Side-chain swaps in a nanobody against a Thorarchaeota DUF5659 protein

The surface covered by this nanobody combines a stretch of strand, the helices beside it and their adjoining loops, with hydrophobic side chains and exposed backbone bordered by charged residues. It belongs to a DUF5659 domain-containing protein from a Thorarchaeota archaeon, and the sequence used may be just one domain of that protein.

Target: MESYKTSDIVLAAYLRLSGCQIIGIEKEGRQGTFVFASVDESLIRTFGLGNATVEPVAFHGAIRQLTTSVRLVDA

Starting nanobody (VHH): QVQLQESGGGLVQAGGSLRLSCAASGTIIRLNDVGWYRQAPGKEREFVATIKRSGSTEYADSVKGRFTISRDNAKNTVYLQMNSLKPEDTAVYYCAVLFNWLLLSPSESAYWGQGTQVTVSS

The two are predicted to dock like this:
């Protein structure tokens, strides 16, 4: 099972709301890369084409959660 | 779905030693704090030891000096070396990956293994 990594918090929040399992954060200084166990390629394609949709309150919550998580994880 | 695989349990005489392993594919162990917990029949699950992703360790008072937790990040594996075992150490031992950095409900703050039985005969 191949991991998927992204430093794009918008994409990471979309993937998390889509049910992808986040397994950690790779942190270099203050920069964080979100690591997912696996991601269906169709989700990446949908996002890249501008066709991704989210429930706005849940999305805002996911963004804040992931932003906070980068600060909390040890380097 | 990532799976945690505990191994190394078994039957041992008092005073003996066992080494437990907790392994997973990928990077879930390397990226996180990991703990060992144990549960004896009819009792609540109790803390045994943790190791942070930084390598810092913490132990329950009942096992200090006898148990050592360590990690091998290249193998995505955590170990619990258990020396000077006593009958009261008999339990199912669980490893758990701790998502301390992810502020979620308690049911989502840890990812648990299936457990391995340790039995210490007198």
């Amino acid at each position: 099972m191949e991991s998927y990594k992204t430093s794009d918090i918008v994409l990471a929040a979309y993937l998390r709301l889509s049910g992808c399992q986040i397994i950690g954060i790779e942190k270099e200084g203050r920069q964080g890369t979100f690591v997912f166990a696996s991601v269906d390629e169709s989700l990446i394609r949908t996002f890249g084409l501008g066709n991704a949709t989210v429930e706005p309150v849940a999305f805002h919550g996911a963004i804040r959660q992931l932003t906070t998580s980068v600060r909390l994880v040890d380097a | 779905q990532v799976q945690l695989q505990e191994s190394g349990g078994g039957l041992v005489q008092a005073g003996g030693s066992l080494r437990l392993s907790c392994a997973a594919s990928g990077t879930i162990i390397r990226l996180n704090d990991v703990g060992w917990y144990r549960q004896a029949p009819g009792k609540e699950r109790e803390f045994v030891a943790t190791i942070k992703r930084s390598g810092s360790t913490e132990y329950a008072d009942s096992v200090k000096g006898r148990f050592t937790i360590s990690r091998d990040n290249a193998k995505n594996t955590v170990y619990l070396q258990m020396n000077s075992l006593k009958p009261e150490d008999t339990a199912v031992y669980y490893c758990a990956v701790l998502f301390n950095w992810l502020l979620l409900s308690p049911s989502e703050s840890a990812y648990w293994g299936q457990g391995t039985q340790v039995t210490v005969s007198s």

Numbering runs sequentially along each chain and follows no antibody scheme. Every structure here is computed, and every verdict on binding comes from a prediction about the interface, with nothing measured.

In the starting model, CDR1 lies against the target strand that runs from I23 to E26. CDR2 reaches the target's I25 and the loop carrying V73 and D74, while CDR3 extends from the strand across to the helical residues R16, Q65, S69 and L72. Each candidate makes one swap in the incumbent, the best design so far, and is compared with it.

Candidate 1. In the W101D variant, the bond with the target is predicted to be weaker than in the incumbent. The binder's W101, in CDR3, rests against the target's I22, I23, G24, I25, S69, L72 and V73, and its backbone hydrogen-bonds to S69. With aspartate there, no reliable pose emerges. A small, charged side chain probably cannot replace a broad ring on this largely hydrophobic patch. The starting design remains the incumbent.

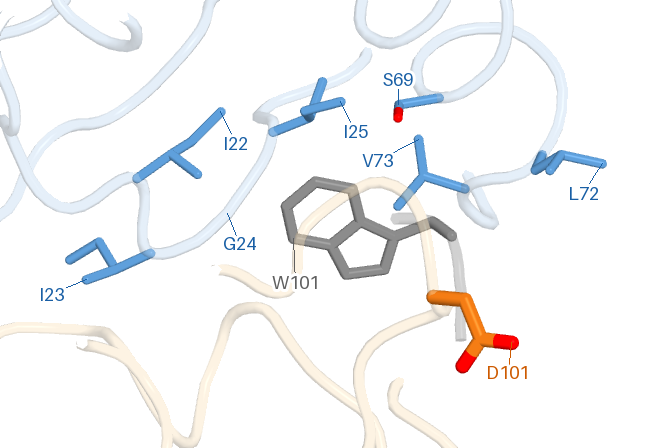
W101D laid onto the earlier design's pose, with the old side chain in gray, the new one in orange and the target's I22 to I25, S69, L72 and V73 in blue. In every panel, a dashed line is a polar contact in that particular model; only those that persist from model to model count as bonds in the text.

Candidate 2. Predicted affinity after R53F is sharply reduced. In CDR2, R53 hydrogen-bonds to the backbone of the target's I25 and D74 and lies against V73 and D74. Phenylalanine offers bulk but no hydrogen-bond donor in its side chain, which may be why the variant cannot be placed with confidence. Arginine stays.

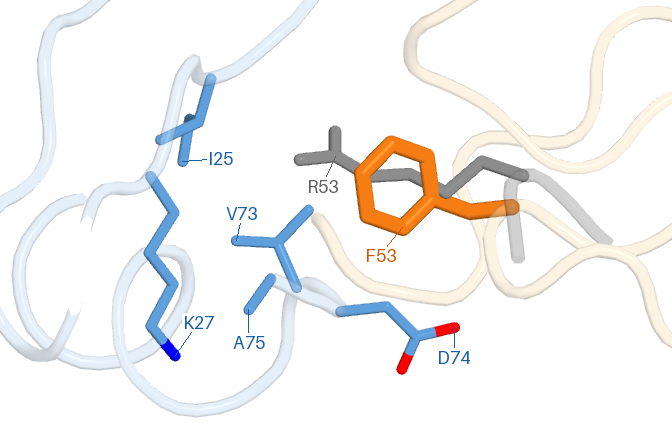
R53F laid onto the earlier design's pose, near the target's I25, V73 and D74.

Candidate 3. The modelled interface after L31V is plausibly far less stable. L31, in CDR1, sits on the target's G24 and V35. Glycine has no side chain, so it leaves room for a partner to lie close to the strand. Valine is still hydrophobic, but it is shorter and branches nearer the backbone, so it may fail to fill that space. Its pose is uncertain, and the swap is dropped.

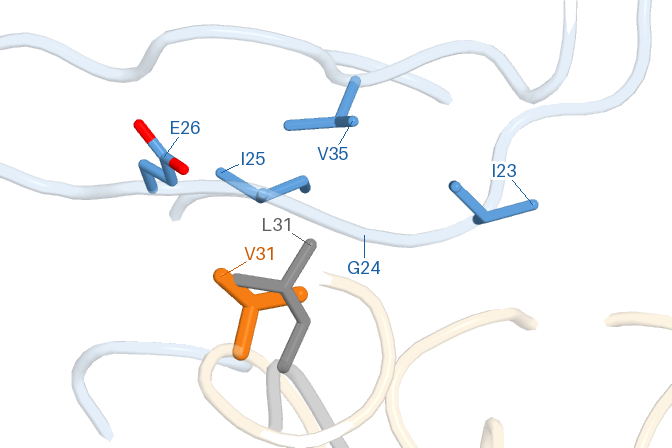
L31V beside the target's G24 and V35.

Candidate 4. With L31R, expected affinity worsens greatly. Arginine has the reach that valine lacks, but it brings a charge to the nonpolar spot that leucine occupies over the target's G24 and V35. Although the target's acidic E26 is nearby, no trustworthy pose shows a compensating salt bridge. The incumbent is unchanged.

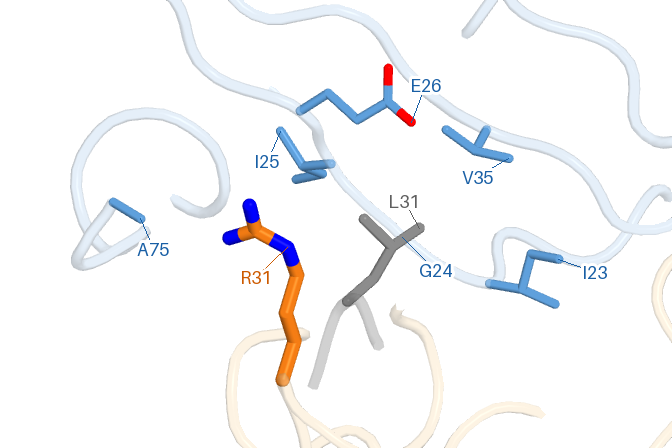
L31R with the target's G24, E26 and V35.

Candidate 5. What happens to predicted binding with L103F is that it stays roughly put. In CDR3, L103 touches the target's L72 and hydrogen-bonds through its backbone to Q65. Phenylalanine keeps no consistent contact with the target, and the binder's L104 also loses its contact with the target's R16. The contacts do not explain why these losses cost so little. With no gain, leucine is retained.

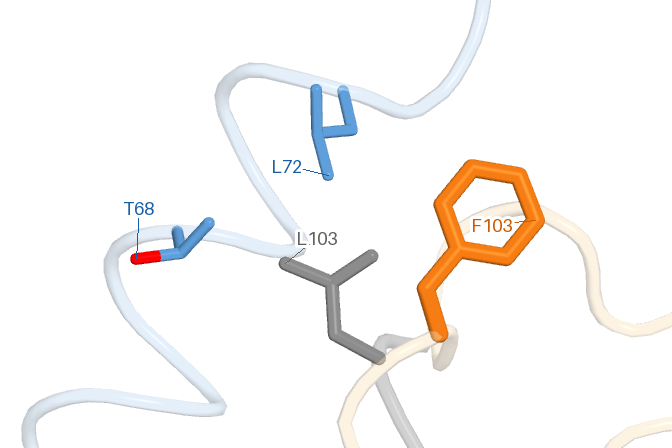
L103F near the target's T68 and L72.

Candidate 6. When R53V is introduced into the incumbent, modelled binding declines steeply. Valine has neither arginine's length nor its means of hydrogen-bonding to the target backbone at I25 and D74, and the complex has no dependable pose. Hydrophobic contact with the target's V73, if valine can make it, seems insufficient. The swap is set aside.

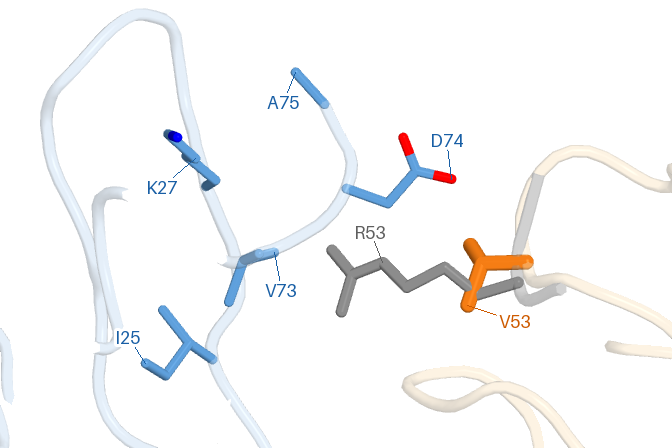
R53V near the target's I25, V73 and D74.

Candidate 7. The N32Y variant is predicted to hold the target far more weakly than the incumbent does. N32, in CDR1, hydrogen-bonds to the backbone of the target's I23. Tyrosine can also form hydrogen bonds, but its hydroxyl sits at the far end of a large ring, probably ill placed for so close an approach to the strand. No convincing pose results, and asparagine is kept.

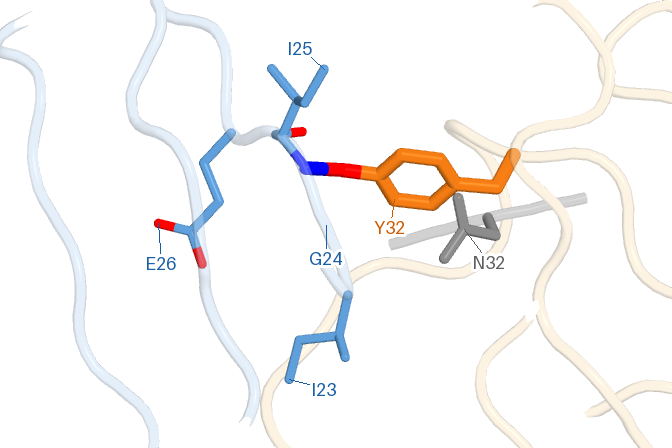
N32Y beside the target strand from I23 to E26.

Candidate 8. Computed affinity after R53H is much reduced. Histidine can donate a hydrogen bond, but it is shorter than arginine and mostly uncharged at neutral pH. It seems unable to span the target backbone from I25 to D74 as arginine does, though the variant's pose is too uncertain to confirm this. The incumbent stands.

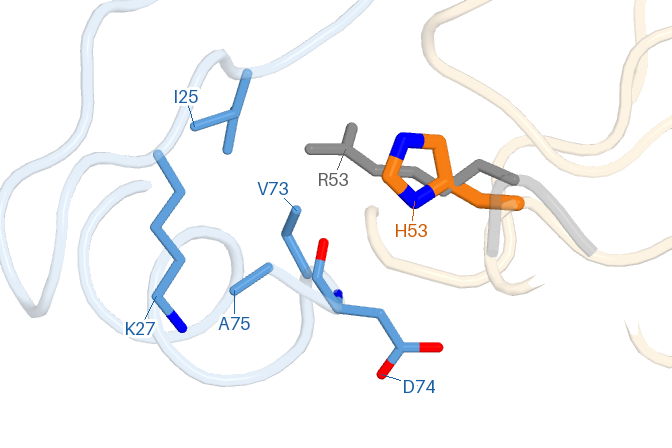
R53H with the target's I25, K27, V73 and D74.

Candidate 9. After L31H, the predicted interface is plausibly much less stable. Histidine is fairly close to leucine in size, but it is flat and polar, and its nitrogens would want hydrogen-bond partners that the side chain of the target's V35 cannot supply. Leucine's contacts with G24 and V35 give way to an unresolved pose, so the swap is discarded.

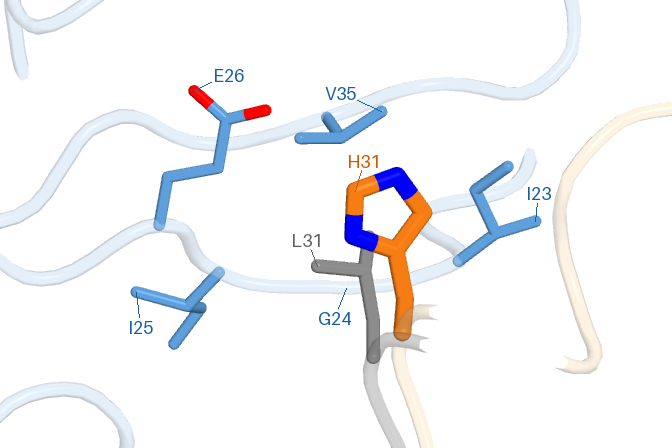
L31H next to the target's G24 and V35.

Candidate 10. With L31F, predicted affinity worsens greatly. Phenylalanine preserves the hydrophobic character of the position, yet it gives no credible placement over the target's G24 and V35. Since both the smaller valine and this larger ring fare badly, the site appears to select for shape as well as for a nonpolar surface. Leucine remains.

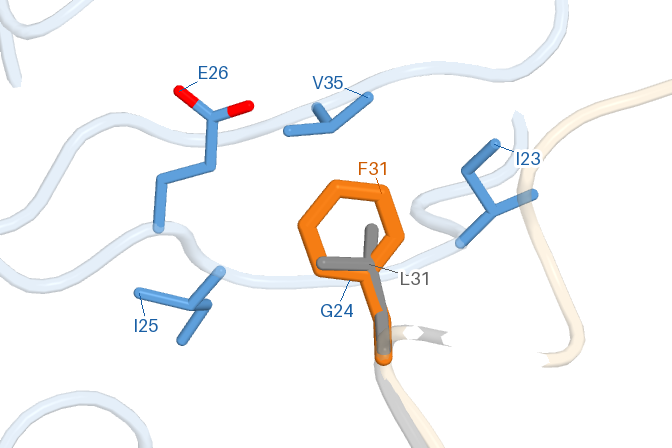
L31F beside the target's G24, I25 and V35.

Candidate 11. With L103D, expected binding goes down. The backbone hydrogen bond from L103 to the target's Q65 could in principle survive a change of side chain, but aspartate would put a charge beside the target's hydrophobic L72, and no firm pose is found. Given that phenylalanine is tolerated without lasting contact, the cost may come more from adding charge or disturbing the loop than from losing leucine's packing. The swap is not kept.

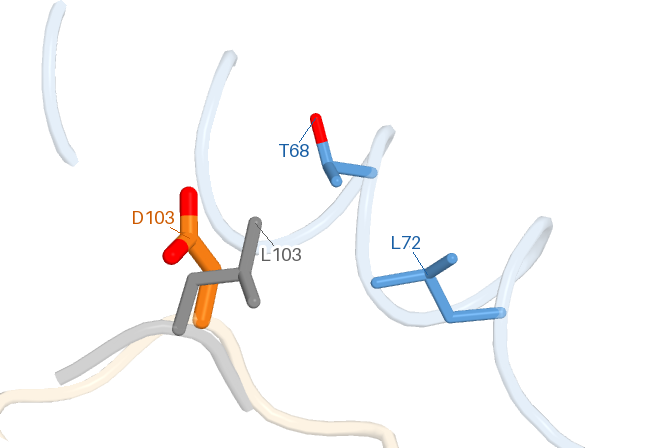
L103D near the target's T68 and L72.

Candidate 12. When L102Y enters the incumbent, predicted binding declines. L102, in CDR3, lies against the target's R16 and Q65. Tyrosine keeps the contact with R16 and adds a hydrogen bond to it, but it gives up Q65, and the binder's R53 stops packing against the target's D74. The larger ring may shift how the nanobody sits, so that a new hydrogen bond is outweighed by packing lost elsewhere. Leucine stays.

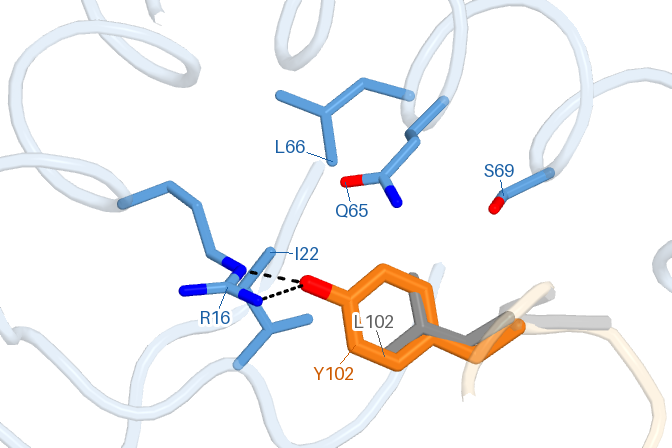
L102Y with the target's R16, I22, Q65 and S69.

Candidate 13. In the R53G variant, the modelled bond with the target is far weaker than in the incumbent. Glycine removes the side chain that reaches the target's I25, V73 and D74, and the pose becomes unreliable. Because glycine has no bulk to clash, the shared problem with phenylalanine, valine, histidine and glycine is probably the loss of what arginine supplies: reach, hydrogen-bond donors and positive charge. Arginine is retained.

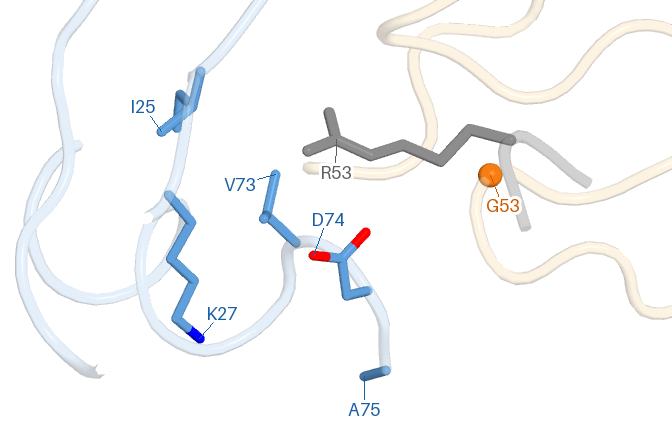
R53G laid onto the earlier design's pose, near the target's I25, V73 and D74.

Candidate 14. Expected affinity after L31S is heavily reduced. Serine is both smaller and more polar than leucine, so it would probably leave the target's G24 and V35 poorly covered. The prediction settles on no clear pose, and the incumbent carries on.

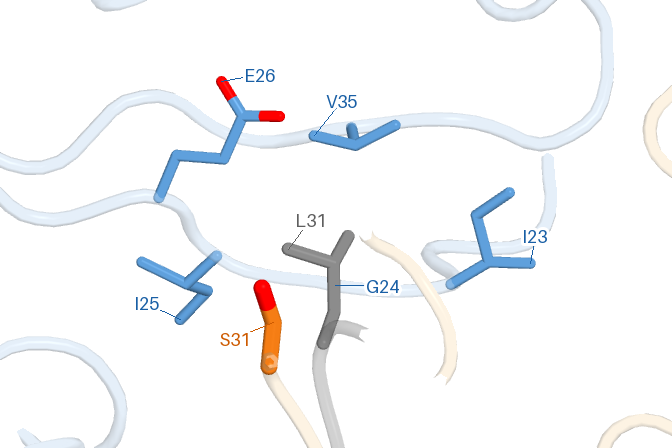
L31S beside the target's G24 and V35.

Candidate 15. The computed interface after L31G is plausibly far less stable. Glycine leaves no side chain to meet the target's G24 and V35 and may also loosen CDR1; again there is no secure pose. Smaller, larger, polar and charged replacements all fare badly here, which suggests a close fit for leucine. The starting design is still the incumbent.

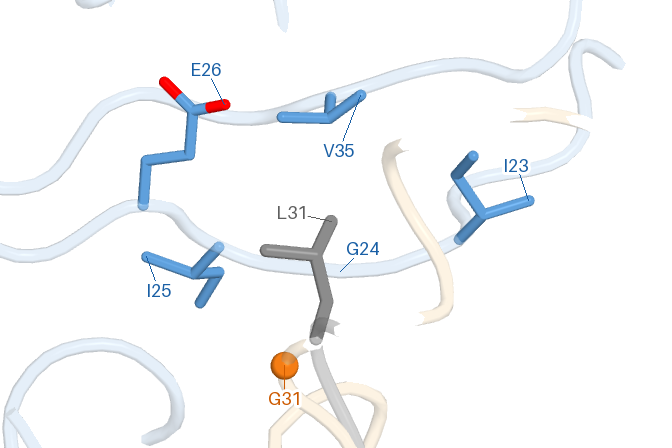
L31G laid onto the earlier design's pose, beside the target's G24 and V35.

Candidate 16. With S54K, predicted affinity improves. S54, in CDR2, has no lasting contact with the target, whereas lysine lies against the target's D74. The neighboring R53 trades its packing on D74 and its hydrogen bond to that residue's backbone for a salt bridge with it. The binder's D33 also no longer sits close to D74, which removes a pairing of like charges. The gain probably reflects better charge matching around D74, although the salt bridge belongs to R53 and not to the new lysine. This candidate becomes the incumbent.

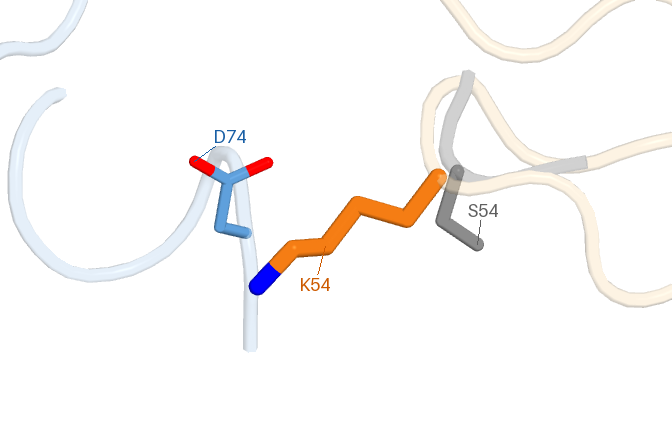
S54K beside the target's D74.

Candidate 17. With L104N added to the S54K incumbent, predicted binding goes up. In the starting design L104, in CDR3, rests on the target's R16 and Q65, but in the incumbent it only grazes Q65, and asparagine does the same. These contacts do not explain the gain. One possibility is that a polar side chain suits a position so little engaged with the target, or lets the loop settle differently. The swap is carried forward.

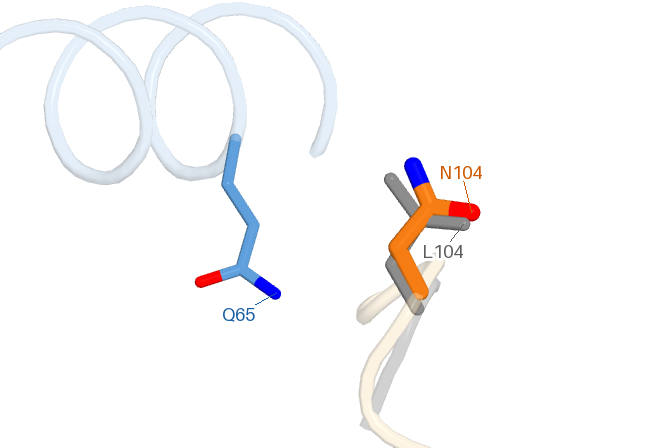
L104N near the target's Q65.

The best design overall carries S54K and L104N. It is predicted to bind far better than the starting nanobody, and its interface is modelled with confidence.

Final nanobody: QVQLQESGGGLVQAGGSLRLSCAASGTIIRLNDVGWYRQAPGKEREFVATIKRKGSTEYADSVKGRFTISRDNAKNTVYLQMNSLKPEDTAVYYCAVLFNWLLNSPSESAYWGQGTQVTVSS

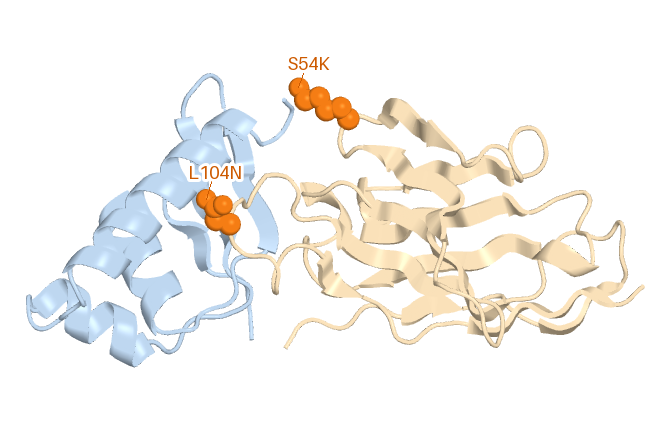
The whole final complex, with the target in pale blue, the binder in pale orange and the side chains changed by S54K and L104N as orange spheres.

In this model, the binder's S105 hydrogen-bonds to the target's R16 and Q65, and its E108 forms a salt bridge with R16. Neither contact is present at the start, and neither can be assigned with certainty to one swap. The binder's R30 keeps its salt bridge with the target's E26, though it now also lies near the like-charged K5, and I28 and F99 still rest on the target's I23.

Along the target strand, the predictions favor close fit: leucine at binder position 31 over G24 and V35, and a compact hydrogen-bonding asparagine at 32 for the backbone of I23. On the hydrophobic patch between strand and helix, they favor keeping the large tryptophan at 101. Around the target's D74 they favor positive charge, with arginine at 53 forming the salt bridge and reaching the backbone of I25, and lysine beside it at 54. Toward the target's R16 and Q65, they prefer leucine to tyrosine at 102, accept leucine or phenylalanine at 103, and prefer asparagine to leucine at 104. They argue against changing the size or polarity of L31, replacing R53 with a shorter or uncharged side chain, putting a bulky ring at 32, and placing aspartate at 101 or 103, where it would face the target's hydrophobic surface.